This page follows a 77-residue minibinder against sarcosine oxidase subunit gamma from Pseudomonadota (possibly one domain of it). Every structure and every shift in binding described here was computed, not measured at the bench.

Target: MPRLAYRSPLSGAAAPLGIVGITGRGVRLIEKPLPAMIELRGDPNDERFINGAAAALGFAPPLIPCTSAAAHGWRALWSRPDGWLLVGPQGESEAKLTALKSALAGIHHVAVDVSHRAVVLELSGDNARRVLAKGCPLDLHPRAFKAGNCARTILTGQPVLIHALSDAPAYDLYIEQGLARALWLWFKEATREYAA

Starting design: SLKEKREKIYKLAKKLEKILEVLTKLYWKYYEKDFDDEDDKKYFFKYDIYRTRAEAIYSYLYIRLKRLEEEEEEEEQ

Co-folded model of the target and the binder:
Amino acid sequence: MPRLAYRSPLSGAAAPLGIVGITGRGVRLIEKPLPAMIELRGDPNDERFINGAAAALGFAPPLIPCTSAAAHGWRALWSRPDGWLLVGPQGESEAKLTALKSALAGIHHVAVDVSHRAVVLELSGDNARRVLAKGCPLDLHPRAFKAGNCARTILTGQPVLIHALSDAPAYDLYIEQGLARALWLWFKEATREYAA
Amino acid sequence: SLKEKREKIYKLAKKLEKILEVLTKLYWKYYEKDFDDEDDKKYFFKYDIYRTRAEAIYSYLYIRLKRLEEEEEEEEQ
Repeated sequence: MPRLAYRSPLSGAAAPLGIVGITGRGVRLIEKPLPAMIELRGDPNDERFINGAAAALGFAPPLIPCTSAAAHGWRALWSRPDGWLLVGPQGESEAKLTALKSALAGIHHVAVDVSHRAVVLELSGDNARRVLAKGCPLDLHPRAFKAGNCARTILTGQPVLIHALSDAPAYDLYIEQGLARALWLWFKEATREYAA
Repeated sequence: SLKEKREKIYKLAKKLEKILEVLTKLYWKYYEKDFDDEDDKKYFFKYDIYRTRAEAIYSYLYIRLKRLEEEEEEEEQ
């Protein structure tokens, strides 16, 4: 498997898992190329923090729980009351981190490059919600969890961040690298009934 | 009723917000400390676990509340 073409960091000679995508009736699970990822934390009630983060991002980090905002190739995923996961194009984390630290100089914050701490799995298809429901307590009903929503939750006992990409549906799952193989194996079992 | 369910979940979410505020202040307190002290390191990891669990419950409650609000609006139409 060529690493440069597009393969999971968990695949082949470069990764321990060698993950191949799962495809079944109404379900597809793939690993996405690692994006730039920055953990941003700060006081959401401090206008200096919000304005400084917005200056560095080109948009305000979302203050409404479980929502996301995006502009200029970057997304901010609300993940906790004082924190966001910032996701952007591969290779851009250093420049964005510098911009954040400069804009937030003298203001209490955490800005840390976490690009290599996680993997991103995309789950899509008419049965994607049914698959997630086997291990995730989050209410995934389309009226409750729509495109643009995101939430930190538990999948089969493991912490994940789920971001709804579309109401078709499609989801990005942000999973710690050390947990990714176990969750991938769980997905193989959870999707078995949809195999051709 | 949907209104009664929504009000109960709203009260729970507001209570959890206060708990998350306390846990967040504790996180920032220990995050800024030197980890040479084994007690400080122990408490940091303990509170990080509690925060992760509380945040997942909060997200669940918030998403549930949003669904009930939409269902109430449908009943009123």

In its modelled pose, the starting design laid two helices and the loop between them across target strands and loops. On helix 1, binder Tyr27 and Trp28 covered the target's Arg41, and Trp28 also hydrogen-bonded to Asp82. Helix 2 supplied the rest. Its Arg51 and Glu55 sat among the target's Arg80, Asp82 and Arg152, Tyr58 and Tyr62 lay against Pro65, and Ile63 filled a pocket lined by Cys66, Leu138, Ala144 and Phe145. Farther along, Arg67 paired with Asp139, while Glu70 and Glu74 faced Lys146 and Arg143. In each round below, changes were made to the best design so far, called the template.

The first round tested Trp28Tyr on helix 1. Trp28 rested on the target's Arg41, Gly42 and His109 and hydrogen-bonded to Asp82. Predicted affinity was essentially unchanged, and the template stayed as it was. Tyr28 still covered Arg41 and reached Val110, but the bond to Asp82 was gone. Probably a smaller aromatic ring was enough to cover the arginine.

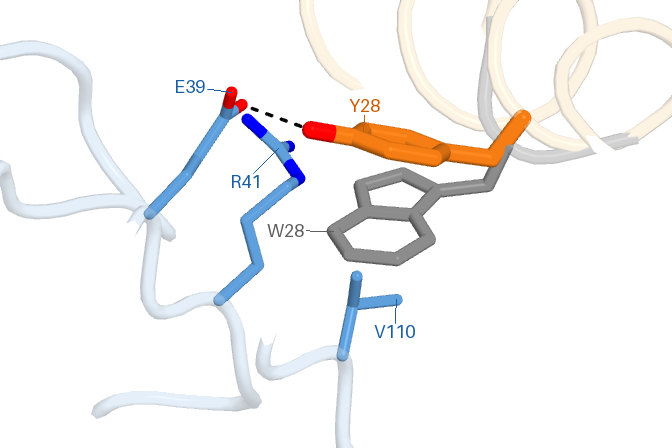
Trp28Tyr on helix 1, with the old binder laid onto the new pose and target residues Glu39, Arg41 and Val110 drawn; the old side chain is gray, the new one orange and the target blue. Throughout, dashed lines are the polar contacts of just the one model drawn; the description keeps to bonds found in a majority of the models.

Next came Glu32Asp and Glu55Asp together. Glu32, in the loop, only grazed the target's His108. Glu55, on helix 2, made salt bridges to Arg80 and Arg152 but sat near the acidic Asp82. The pair was superior by the score and became the new template. Asp55 kept the Arg80 salt bridge, touched Pro81 and gave up Arg152. The shorter acid may have eased repulsion from Asp82, though the two changes were never separated.

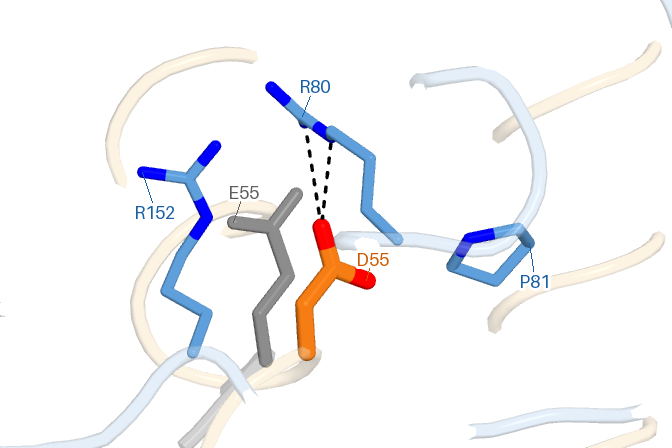
Glu55Asp on helix 2, beside target residues Arg80, Pro81 and Arg152.

Tyr27Lys followed on helix 1. In this template Tyr27 made only light contact with the target's Arg41 and Asp82. The change was expected to reduce affinity and was not kept. Lys27 held on to nothing on the target, and neighboring Trp28 lost its contacts with Arg41 and Gly42. A likely reason is that a positive lysine was repelled by Arg41, where an aromatic ring could lie against it.

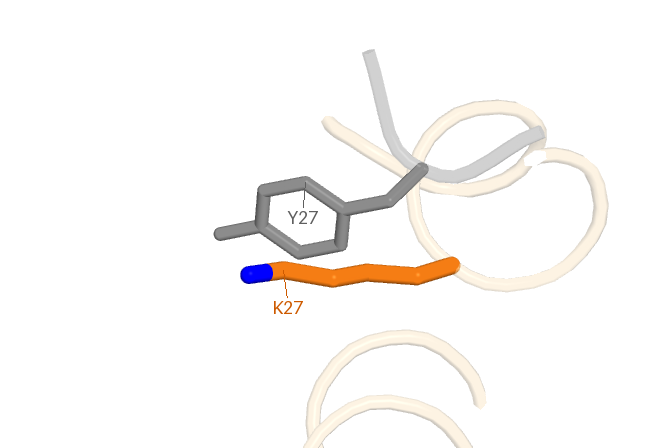
Tyr27Lys on helix 1, with the old binder laid onto the new pose; no target residue is close enough to be drawn.

The next round tried Ile63Thr on helix 2, where Ile63 sat against the target's Cys66, Leu138, Ala144 and Phe145. The two designs scored about level, so the template stood. Thr63 kept Leu138 and Ala144 but, being smaller, no longer reached Cys66 or Phe145. Why that cost so little is not clear from the contacts.

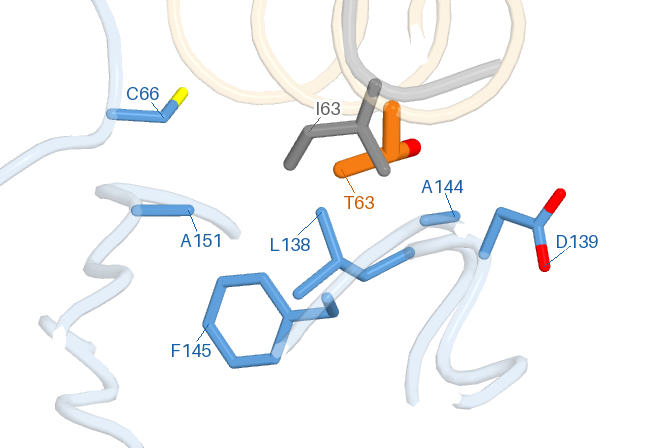
Ile63Thr on helix 2, with target residues Cys66, Leu138, Asp139, Ala144, Phe145 and Ala151.

Ser59Gln was made in the middle of helix 2, where the short Ser59 came near the target's Cys66, Trp78, Ala151 and Arg152 without settling firmly on any of them. It gave a predicted gain and was carried forward. Gln59 lay against all four, and its side chain hydrogen-bonded to the backbone of Ser79 and Arg152. The added length and the polar amide probably let it reach the exposed strand backbone.

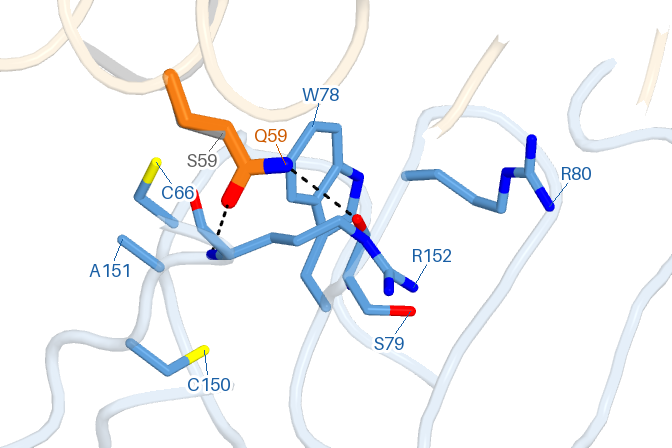
Ser59Gln on helix 2, facing target residues Cys66, Trp78, Ser79, Arg80, Cys150, Ala151 and Arg152.

Ala56Ile came next, one turn before position 60 on helix 2. Ala56 rested on the target's Arg152. Predicted affinity held steady, and the template did not change. Ile56 made only slight contact with Arg152, so the extra bulk apparently found no better surface there.

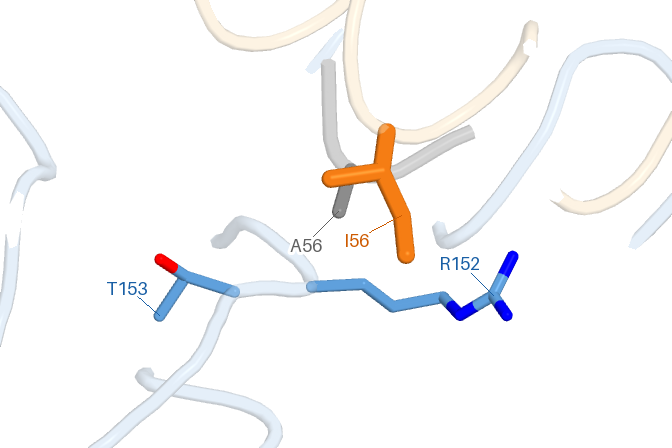
Ala56Ile on helix 2, with target residues Arg152 and Thr153.

Tyr62Gln replaced an aromatic residue on helix 2 that lay against the target's Pro65 and Cys66. It was expected to hurt badly, and the template was retained. The model could not place the variant reliably, so no new contacts can be described. Glutamine lacks the ring that covered Pro65, which may be why the loss was so large.

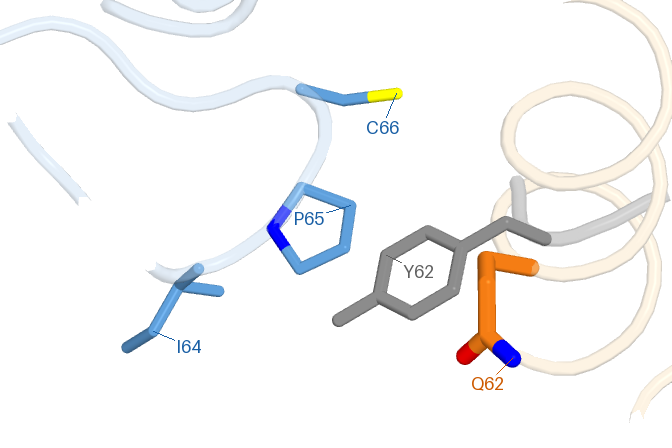
Tyr62Gln on helix 2, with the variant laid onto the earlier design's pose and target residues Ile64, Pro65 and Cys66 drawn.

Arg67Gly removed a long, charged side chain from helix 2. Arg67 had made a salt bridge with the target's Asp139 and also touched His141 and Ala144. The change was superior by the score and entered the template. Gly67 came only lightly near Arg143 and Ala144, while binder Glu71 now lay against Arg143. The contacts do not explain the gain, since a salt bridge was given up for very little.

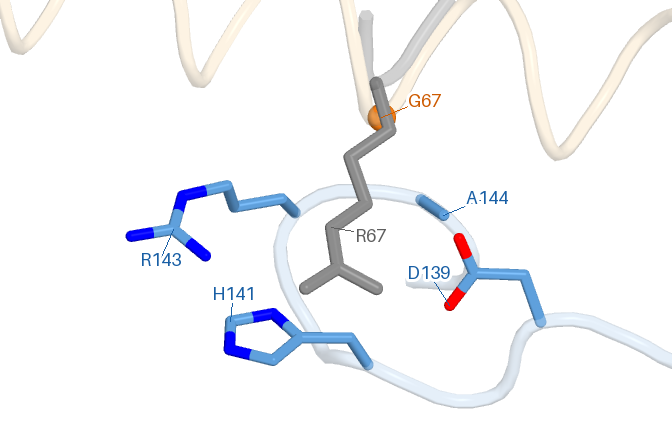
Arg67Gly on helix 2, with target residues Asp139, His141, Arg143 and Ala144.

Arg51Asp reversed a charge near the start of helix 2. Arg51 formed a salt bridge with the target's Asp82 but sat close to two positive residues, Arg41 and Arg80. Predicted affinity fell, and the change was dropped. Asp51 made salt bridges to both arginines and lost the one to Asp82. Charge pairing alone would suggest a gain, so the contacts leave this result unexplained.

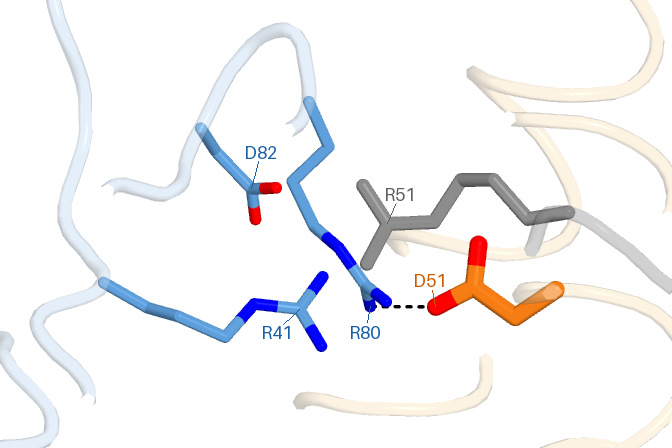
Arg51Asp on helix 2, with target residues Arg41, Arg80 and Asp82.

Tyr58Trp and Tyr60His were then made together on helix 2. Tyr58 lay against the target's Pro65 and Trp78, and Tyr60 against Pro137. The pair was expected to enhance affinity and became the new template. Trp58 kept the same two neighbors, while His60 touched Pro137, Leu138 and Thr153 and hydrogen-bonded to Thr153. The smaller, polar histidine ring may have suited that threonine, but nothing here isolates either change.

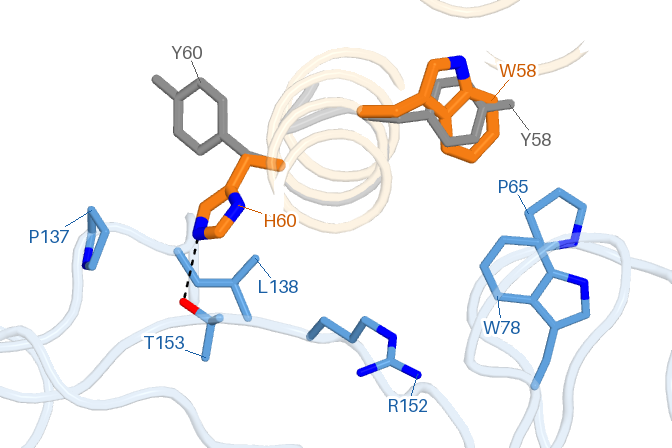
Tyr58Trp and Tyr60His on helix 2, with target residues Pro65, Trp78, Pro137, Leu138, Arg152 and Thr153.

Glu70Gln neutralized a charge toward the far end of helix 2, where Glu70 touched the target's Arg143 and made a salt bridge with Lys146. The score barely moved, and the template remained. Gln70 kept Arg143 but lost the salt bridge, which presumably contributed little.

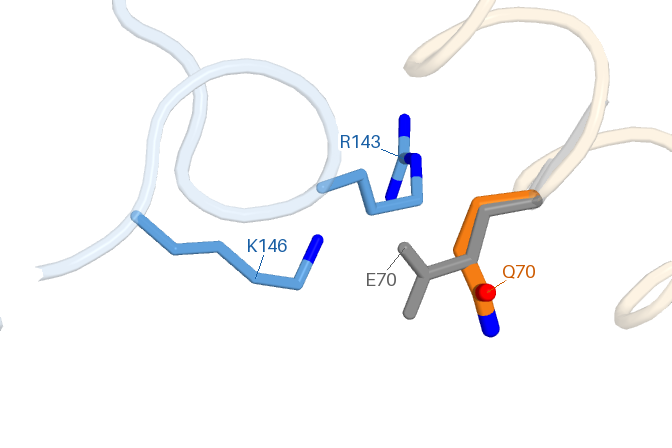
Glu70Gln on helix 2, with target residues Arg143 and Lys146.

Position 51 was revisited with Arg51Glu, alongside Glu71Leu. Arg51 still paired with the target's Asp82 near Arg41 and Arg80, and Glu71 rested on Arg143. Together they came out even with the template, which was kept. Glu51 formed a salt bridge with Arg41 but now sat near the like-charged Asp82, a trade that may roughly cancel. Leu71 still touched Arg143.

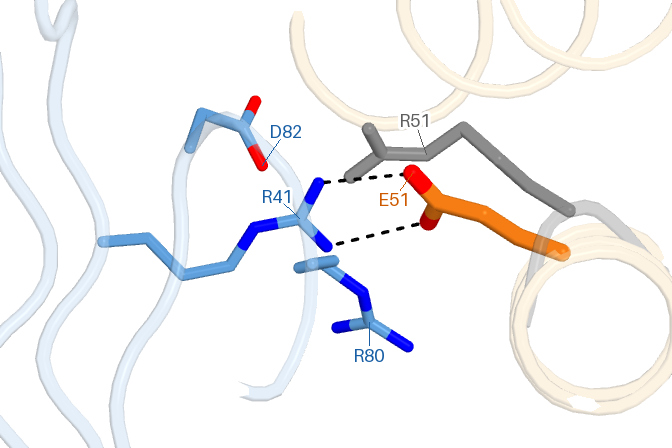
Arg51Glu on helix 2, with target residues Arg41, Arg80 and Asp82.

Ala56Asp and His60Trp were paired next. Ala56 touched the target's Arg152; His60 contacted Pro137, Leu138 and Thr153, with a hydrogen bond to the last. The pair was inferior by the score and went no further. Asp56 gained a salt bridge with Arg152, and Trp60 hydrogen-bonded to Thr153 and to the backbone of Arg152. Yet binder Thr52 and Gln59 both lost their contact with the Arg152 side of the site, perhaps because the bulkier tryptophan disturbed its neighbors. Which change did the harm is unknown.

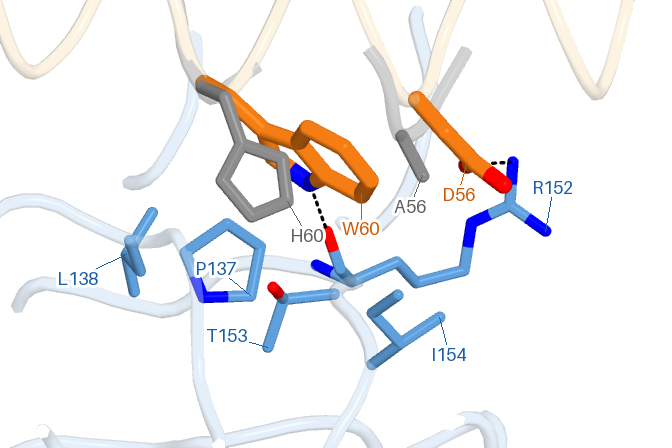
Ala56Asp and His60Trp on helix 2, with target residues Pro137, Leu138, Arg152, Thr153 and Ile154.

Tyr62Gln was tried again, now on the updated template, where Tyr62 still covered the target's Pro65 and Cys66. It gave a predicted loss, and the tyrosine stayed. Gln62 kept no lasting hold on the target. As before, the missing aromatic ring is the likely cause.

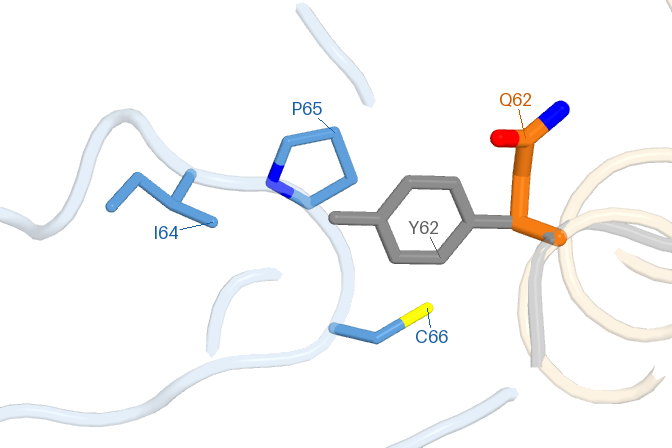
Tyr62Gln on helix 2 of the updated template, with target residues Ile64, Pro65 and Cys66.

Gln59Asn and Tyr62Arg were combined. Gln59 lay against the target's Cys66, Trp78, Ala151 and Arg152 and bonded to the backbone of Ser79 and Arg152; Tyr62 covered Pro65 and Cys66. Predicted affinity fell steeply, and neither change was adopted. Asn59 lost Trp78 and the bond to Ser79, and Arg62 kept only Pro65. The shorter amide and the missing ring may both have mattered, but their shares cannot be separated.

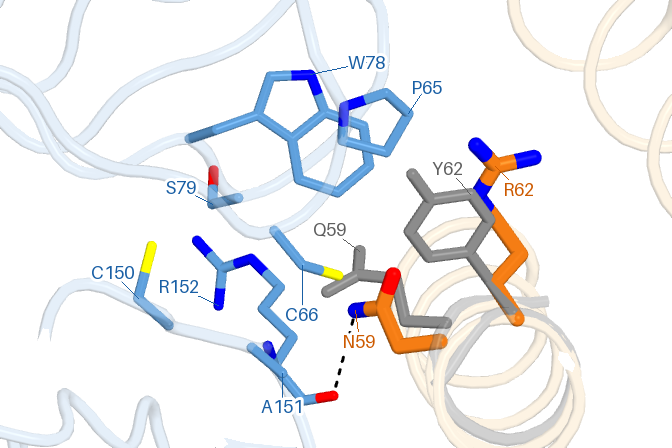
Gln59Asn and Tyr62Arg on helix 2, with target residues Pro65, Cys66, Trp78, Ser79, Cys150, Ala151 and Arg152.

Ala56Ile was also repeated on the updated template, with Ala56 again resting on the target's Arg152. The outcome was a near tie, and alanine stayed. Ile56 now touched Arg152, Thr153 and Ile154, but binder Thr52 lost its contact with Arg152, which may have offset the gain.

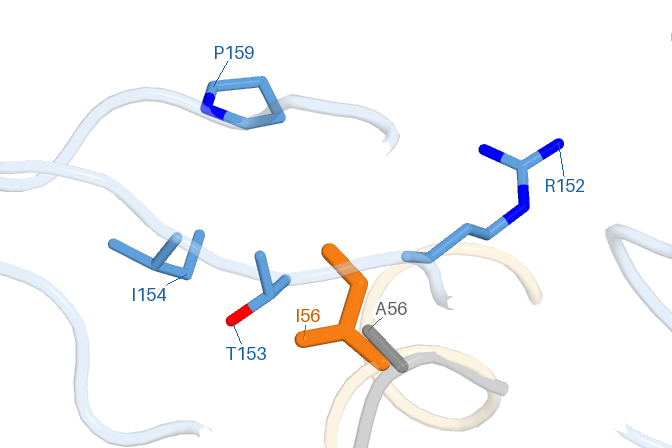
Ala56Ile on helix 2 of the updated template, with target residues Arg152, Thr153, Ile154 and Pro159.

The best design overall was the template formed in the Tyr58Trp and Tyr60His round, which also carried Glu32Asp, Glu55Asp, Ser59Gln and Arg67Gly. It was predicted to bind far better than the starting design, with a confidently modelled interface.

Final design: SLKEKREKIYKLAKKLEKILEVLTKLYWKYYDKDFDDEDDKKYFFKYDIYRTRADAIWQHLYIRLKGLEEEEEEEEQ

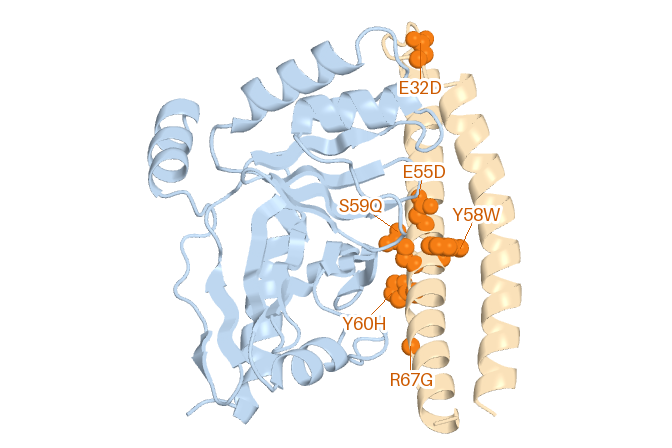
The whole final complex, with the target in pale blue, the binder in pale orange and the side chains that differ from the start as orange spheres.

For this target, the predictions favored aromatic residues at binder positions 27, 28 and 62. At 27, tyrosine was preferred to lysine beside the target's Arg41; at 28, tryptophan and tyrosine were equivalent. Tyr62 covered Pro65 and was the clearest residue to keep, since glutamine lost there twice. Position 59 wanted a long, polar side chain that could reach strand backbone: glutamine surpassed serine, and asparagine fared badly, though only alongside Tyr62Arg. Tryptophan at 58 and histidine at 60 were favored as a pair, and aspartate at 55 was favored together with the loop change at 32.

Other positions were more forgiving. Isoleucine or threonine served at 63, alanine or isoleucine at 56, and glutamate or glutamine at 70. Glycine was favored over arginine at 67, for reasons the contacts do not show. The site is rich in arginine, yet adding acids was no sure gain: aspartate at 51 was disfavored, glutamate there only broke even alongside Glu71Leu, and aspartate at 56 lost in company with Trp60. The predictions therefore advise against trading away the ring at 62, placing lysine at 27, or counting salt bridges as a guide to affinity.